Designing a minibinder against RsfS

The target is the ribosomal silencing factor RsfS, a bacterial protein that keeps the ribosomal subunits from joining. The binder is a miniprotein of 79 residues.

Target sequence: MNKTAEKQALIDKIVEAIQDVKGEDIMIFDLSNIENSVAETFVICSGNSNTQVAALAGSVEKKVRNELHDRPWHVEGAENAMWVLVDYVSVVVHIFQKQVREYYDIEELWGDAVITRIENE

Starting binder: MRIEKTQKRKIKKRRLKDKEKVAEAFAPALGVSTLLDSSDNVFVYYNPDTGRTLTVTFDDDDDDDDDYATVTLTYEYDD

The predicted pose of the binder on its target:
Amino acid sequence: MNKTAEKQALIDKIVEAIQDVKGEDIMIFDLSNIENSVAETFVICSGNSNTQVAALAGSVEKKVRNELHDRPWHVEGAENAMWVLVDYVSVVVHIFQKQVREYYDIEELWGDAVITRIENE
Amino acid sequence: MRIEKTQKRKIKKRRLKDKEKVAEAFAPALGVSTLLDSSDNVFVYYNPDTGRTLTVTFDDDDDDDDDYATVTLTYEYDD
């Protein structure tokens, strides 16, 4: 399986894990068109509380581990669960409390990415 | 081997009122959270667990765009 298909499988499982815990406002930023980008893809979602943000992060780690046998290279922010980063190197998952997402507005900062919005159904 | 990548981002000029906030939005997004050093236009972040460094540099002299300024992101890491 080539690297592009492996990355897409990872993205798909991350989105599924987010949807399992009712994560909101799921967006996929394809950064491959941006020169010198460190990551190829951001997956961004929101939770309504620090408890839900923690649950979203746990869901992602568990599903990816169980179904793809992959572990994140680094996890940051889990202790206060306001903004959790789950780093799979090529794909970086960002899980925000809604008010923190609004405060930093990182979507604007990466607005030249190719953006896909995921429906919560 | 140490790798360096440089990327330029456009930000709305209104965000220049709080450059540290902008740097805080970029740094965790790129997996670096510890501020090592700062000046008026330069913020340096580090992650001791990954060895990554991010330097965020603001360019206040960009007169080419009425609404946007340029921020330069310099990433350094071992490969």

The site on the target takes in a strand surface (F42, W73, H74, E76, W83, L85, H94), a loop from I34 to A39, and a mostly helical stretch from Y103 to D112. Every structure and binding effect described here is computed, and none is measured. Each candidate makes one or more replacements in the template, the best binder so far, and is compared with it.

1. The first candidate combines R15S and L30E. Binder R15, in the first helix, forms a salt bridge with target E108, hydrogen-bonds to the Y104 backbone and rests against L109. Binder L30, in the second helix, lies against target W110. The pair is predicted to weaken binding. The binder takes a different pose, with S15 finding no lasting partner and E30 hydrogen-bonding to target Y104. Losing either the salt bridge or the nonpolar contact could be responsible.

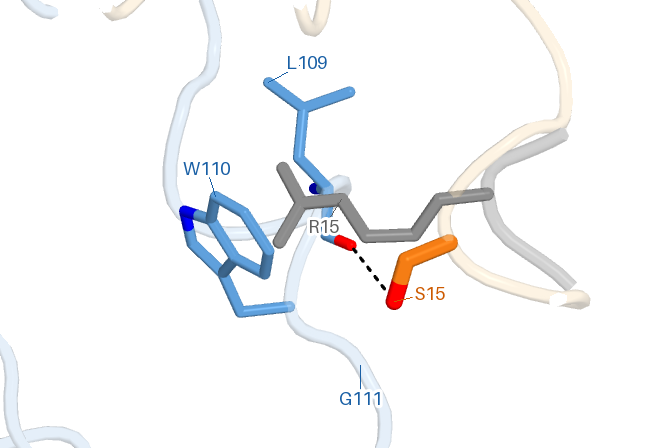
R15S near target L109, W110 and G111, with the old binder laid onto the new pose; in close-ups the old side chain is gray, the new one orange and the target's residues blue. In every panel, a dashed line is a polar contact in that particular model; only those that persist from model to model count as bonds in the text.

2. Next come K5E, A29D and L30I. Binder K5, on the first strand, touches target N36, and L30 touches W110. Binder A29, in the second helix, skims a largely aromatic patch of target F42, W83, L85, H94 and W110. I'd call this set a predicted loser for binding the target. The pose changes: E5 hydrogen-bonds to target H74, D29 only grazes W83, and I30 has no regular contact. A carboxylate probably suits the patch poorly, though its effect is not isolated.

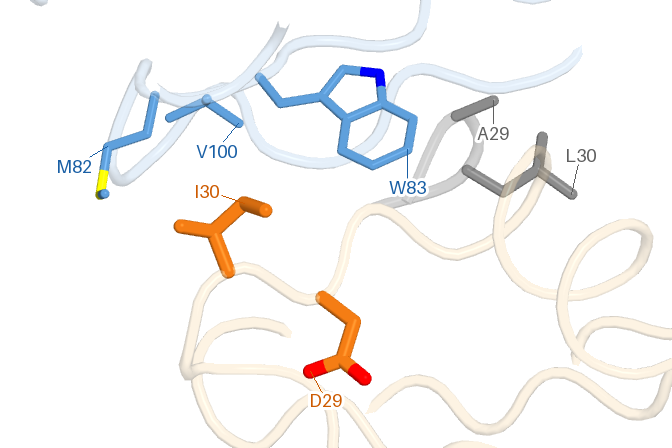
A29D and L30I with target M82, W83 and V100, the old binder laid onto the new pose.

3. A29Q alone puts a longer, neutral side chain where alanine skims that patch. In this variant, the binder's computed hold on the target is about the same. Q29 settles against target F42 and W110, but binder S33 and N47 lose hydrogen bonds to target E76 and H74, respectively, and binder R52 leaves target W73. The local gain may be cancelled by these losses.

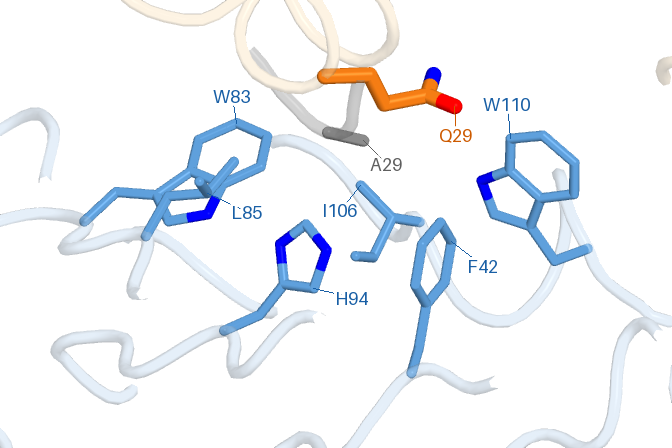
A29Q among target F42, W83, L85, H94, I106 and W110.

4. R52M removes a charge from the fourth strand, where the arginine lies along target W73 and pairs with D87. It has essentially no effect on predicted binding, and the template stays. M52 gives up both interactions and merely brushes target V38, which suggests that this salt bridge contributes little overall.

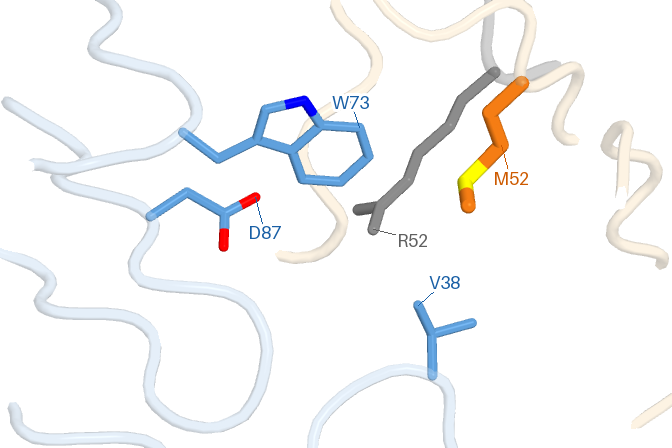
R52M with target V38, W73 and D87.

5. This candidate carries F26L, S33P and L73F. Binder F26, in the second helix, covers target L109 and W110; loop residue S33 hydrogen-bonds to target E76; and binder L73, on the fifth strand, just reaches W110. On the prediction, I'd call the trio a loser. L26 and F73 both meet target W110, but binder positions 26 and 11 lose contact with L109, and proline has no hydroxyl to offer E76. The added ring apparently cannot make up for these losses.

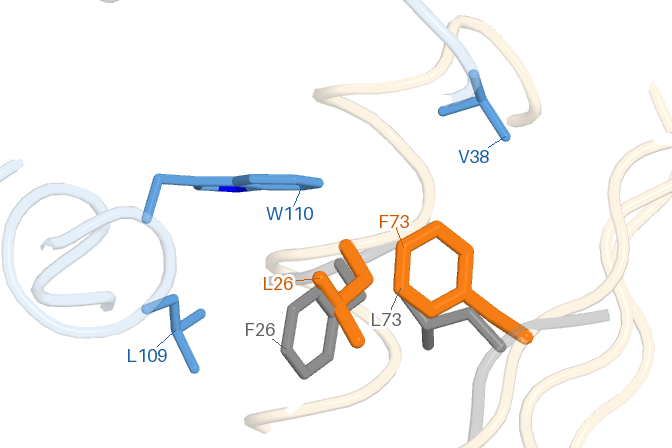
F26L and L73F with target V38, L109 and W110.

6. Now take T6I, K12R and E24Y. Binder T6 makes a backbone hydrogen bond to target N36, K12 forms a salt bridge with target E108, and E24 leans on target Y104. In this variant, the predicted hold is far weaker. No reliable complex emerges, so there are no new contacts to explain the drop or to single out a replacement.

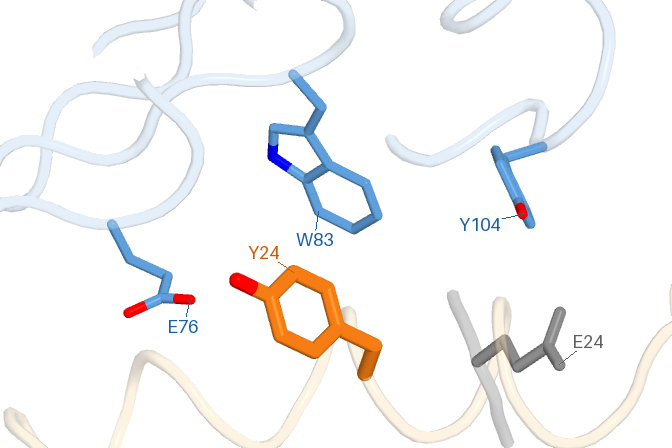
E24Y with target E76, W83 and Y104.

7. E24V trades the second-helix glutamate beside target Y104 for a small, branched, nonpolar residue. It leaves predicted binding about where it was, and is not kept. V24 still rests on the tyrosine, although binder I11, S33 and N47 lose contacts with target L109, E76 and H74. Position 24 does not seem to need a charge.

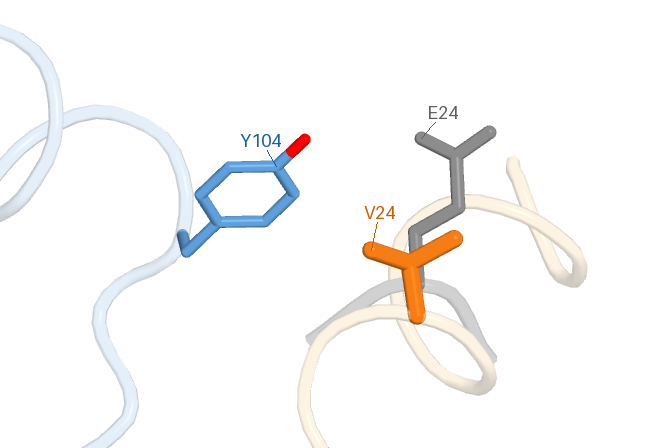
E24V beside target Y104.

8. A29G removes the methyl group that lightly touches the target's aromatic patch. I'd call it a winner for predicted binding, and it becomes the template. G29 only grazes target L85, while binder V32 gains contact with target E76 and binder N47 loses its bond to H74. Glycine offers no side chain, so the benefit may come from a small adjustment in how the helix sits.

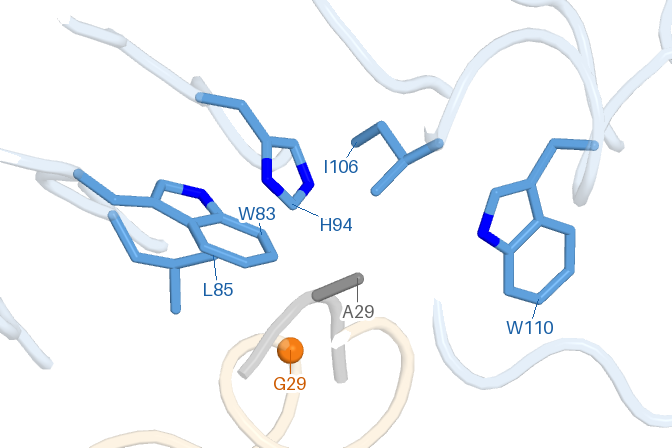
A29G with target W83, L85, H94, I106 and W110.

9. Y75E puts an acid on the fifth strand, where the tyrosine lies against target V38. In this variant, the modelled hold is weaker. E75 scarcely reaches target W73. Binder L30 and L73 take up contact with V38, binder Q7 shifts from target I34 and E35 to S37, and binder V32 leaves target E76. A charged side chain is probably a poor substitute for a ring next to valine.

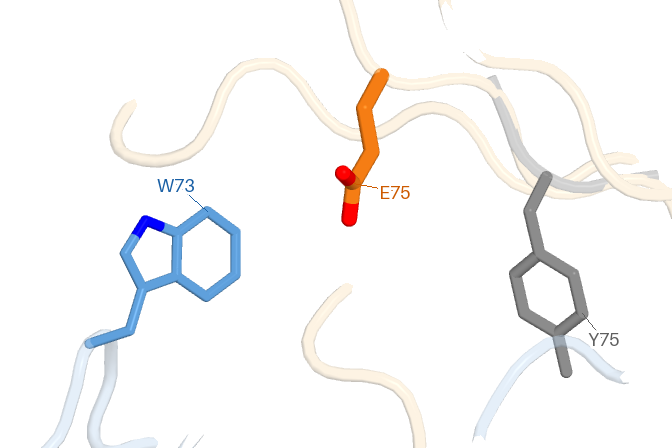
Y75E near target W73, the old binder laid onto the new pose.

10. I11T changes the first-strand isoleucine that sits against target L109. It is predicted to weaken binding greatly, and the binder can no longer be placed with confidence. Threonine is also branched, but smaller and more polar, so the likely lesson is that this position needs nonpolar bulk.

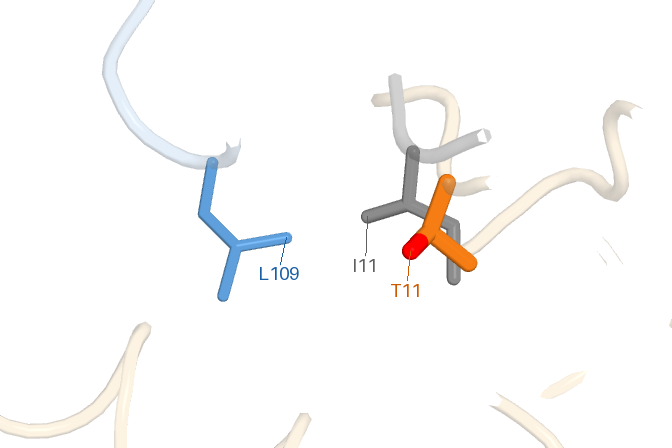
I11T beside target L109.

11. G29S comes together with D40P. Binder G29 is just within reach of target L85, and D40, in a loop, has no lasting target contact. I'd call the pair a predicted winner, and both enter the template. S29 nestles against target W110, while P40 stays clear of the interface. Binder D18 gains a hydrogen bond to target Y103, and binder Q7 moves from target I34, E35 and W110 to N36. Serine may fit the patch well and proline may stiffen its loop, but their shares cannot be separated.

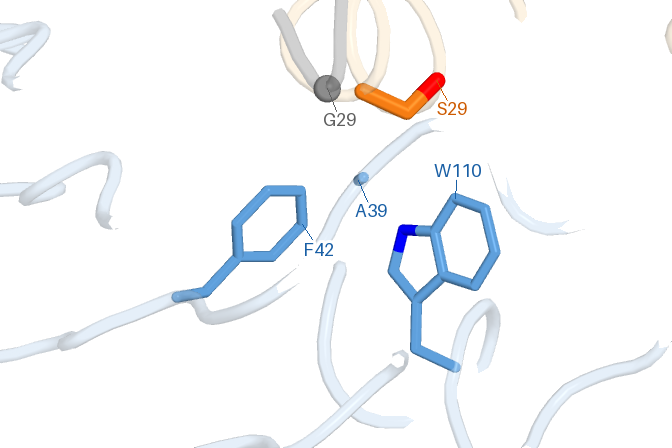
G29S with target A39, F42 and W110, the old binder laid onto the new pose.

12. T6F places a large ring on the first strand, where threonine bonds to target N36 through the backbone. In the T6F variant, the computed hold is weaker. The backbone bond survives and the ring finds no partner, while a hydrogen bond to target Y103 from binder D18 gives way to one from K21. These contacts do not clearly explain the loss.

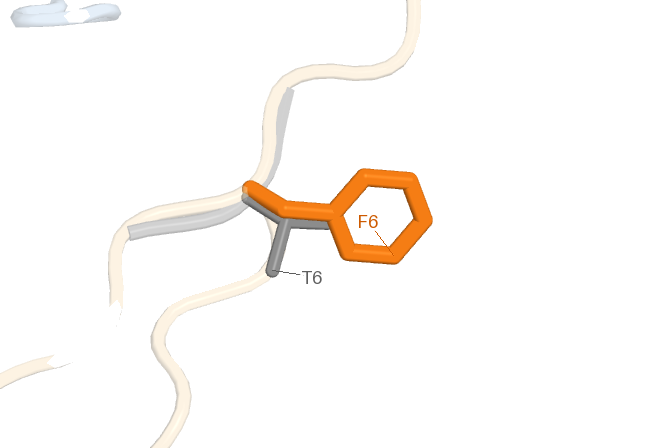
T6F, with no target residue close enough to be drawn.

13. D18L and G31R alter two loop residues. Binder D18 hydrogen-bonds to target Y103, and G31 lies at the fringe of target D87. Together the replacements weaken predicted binding. L18 has no stable partner, and R31 forms a salt bridge with target E79. Despite new contacts from binder Q7 and K21, binder S29 comes off target W110 and binder V32 off H74 and D87. The new salt bridge may come at the cost of seating the neighboring residues.

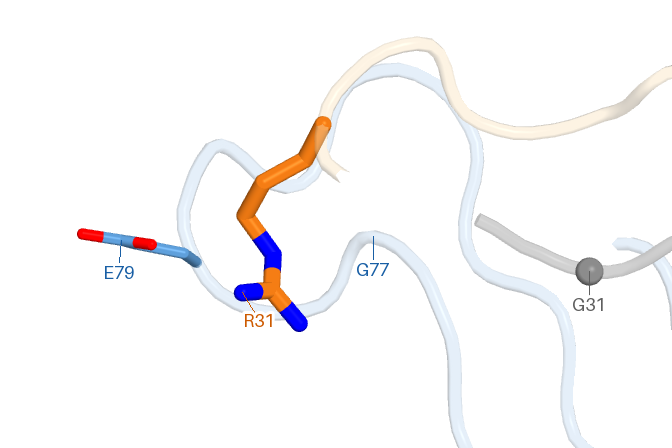
G31R with target G77 and E79, the old binder laid onto the new pose.

14. P28G removes a second-helix proline that presses against target W83, L85 and H94. I'd call it a winner in the prediction, and it joins the template. G28 only skims those residues. Binder K5 now meets target V38, R14 pairs with target E108, and K21 bonds to the Y103 backbone, while binder Q7, D18 and V32 give up contacts. Removing the rigid ring may let the binder seat better elsewhere.

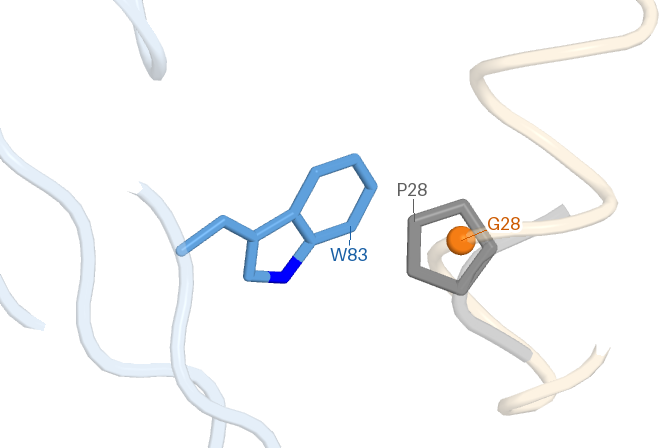
P28G near target W83, the old binder laid onto the new pose.

15. This candidate has K5F and R15Q. Binder K5 touches target V38, while R15 pairs with target E108, lies on L109 and bonds to the backbone of Y104 and D105. In this variant, the hold is expected to be weaker. F5 keeps the V38 contact, but Q15 hardly reaches E108 or L109, and binder Q7 loses its bond to target N36. The loss of arginine's charge and reach is the likelier cause, though it is not tested alone.

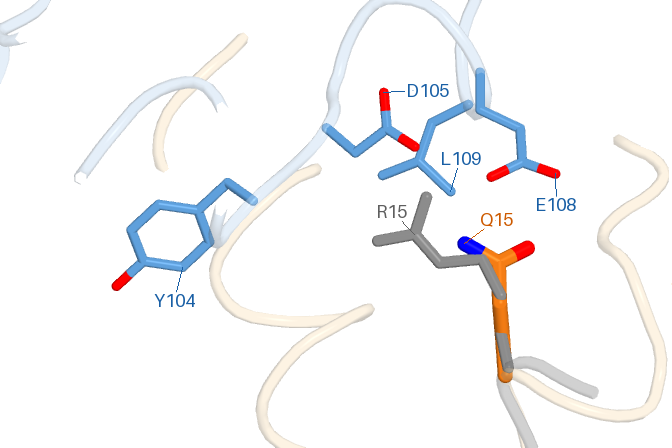
R15Q with target Y104, D105, E108 and L109.

16. K5I, T6I and L36V all fall on strands. Binder K5 rests on target V38, T6 has its backbone bond to target N36, and binder L36 makes no regular target contact. The set improves predicted binding and becomes the template. I5 lies against V38, I6 only brushes N36, and V36 remains off the interface. Binder I11 gains contact with target L109, while Y75 leaves V38 and Q7 and R15 lose bonds to target N36 and D105. Branched side chains favor strands, which may help, but no single replacement earns the credit. Evidently T6I alone is not enough to explain candidate 6.

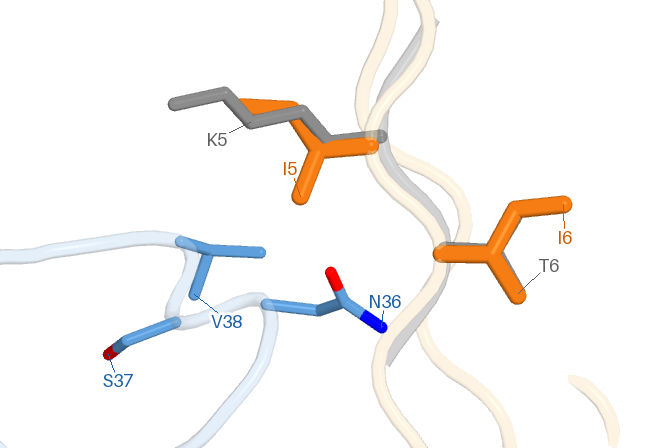
K5I and T6I with target N36, S37 and V38.

17. Here the replacements are Q7A, R15F and L30P. Binder Q7 lies along target N36 and S37, R15 engages target Y104, E108 and L109, and L30 contacts target V38 and W110. I'd call this a heavy loser for predicted binding. A7 only grazes the loop, F15 touches target D105, E108 and L109 without polar bonds, and P30 meets W83 instead. Despite some new first-strand contacts, binder R9 loses target L109 and W110, and S29 loses F42. The missing salt bridge and a proline in the helix are both plausible causes.

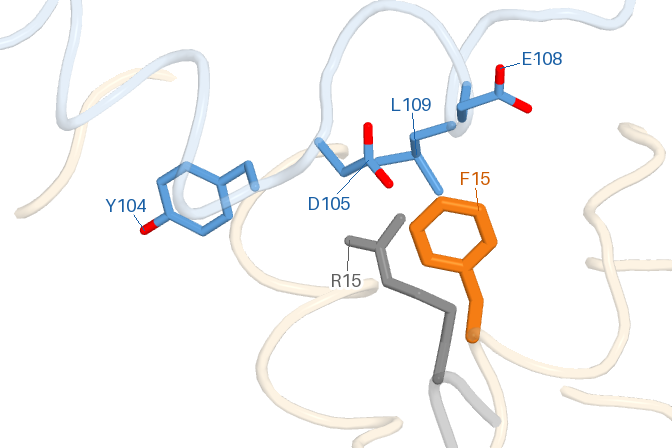
R15F with target Y104, D105, E108 and L109.

The best design is candidate 16, which differs from the start by K5I, T6I, P28G, A29S, L36V and D40P. It is predicted to bind far better, with a confidently modelled interface.

Final binder: MRIEIIQKRKIKKRRLKDKEKVAEAFAGSLGVSTLVDSSPNVFVYYNPDTGRTLTVTFDDDDDDDDDYATVTLTYEYDD

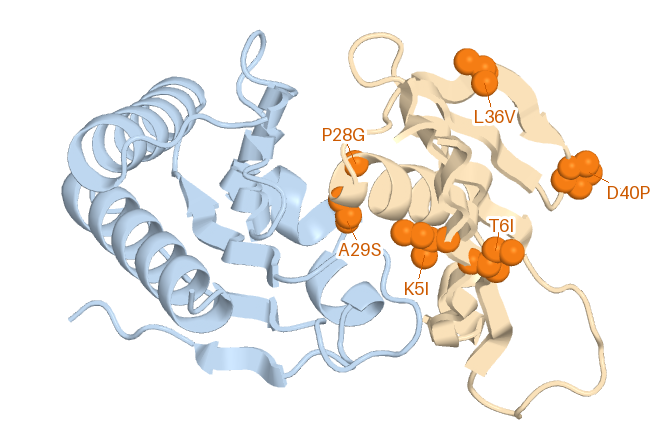
The whole final complex, with the target pale blue, the binder pale orange and the side chains that differ from the start as orange spheres.

The predictions favor nonpolar cover for target L109, W110 and V38, supplied by binder I11, F26, L30 and I5. The evidence is clearest for I11, since the others change only in combinations. They also favor long, positive side chains by the target's acids: binder R14 and R15 at E108, and R9 at D112. Every candidate that replaces R15 or L30 fares worse, always with other replacements present.

Against the target's aromatic patch, the predictions favor small residues: glycine at binder position 28 and glycine or serine at 29, where the final S29 touches target F42 and hydrogen-bonds to W110 and H94. Binder K21, E24 and A25 gather around target Y104, while the polar S33 and N47 bond to target E76. Binder positions 24 and 52 tolerate the uncharged valine and methionine. The changes to avoid are a small polar residue at binder position 11, an acid at 75, phenylalanine at 6 and, less certainly, charged residues at 29 to 31.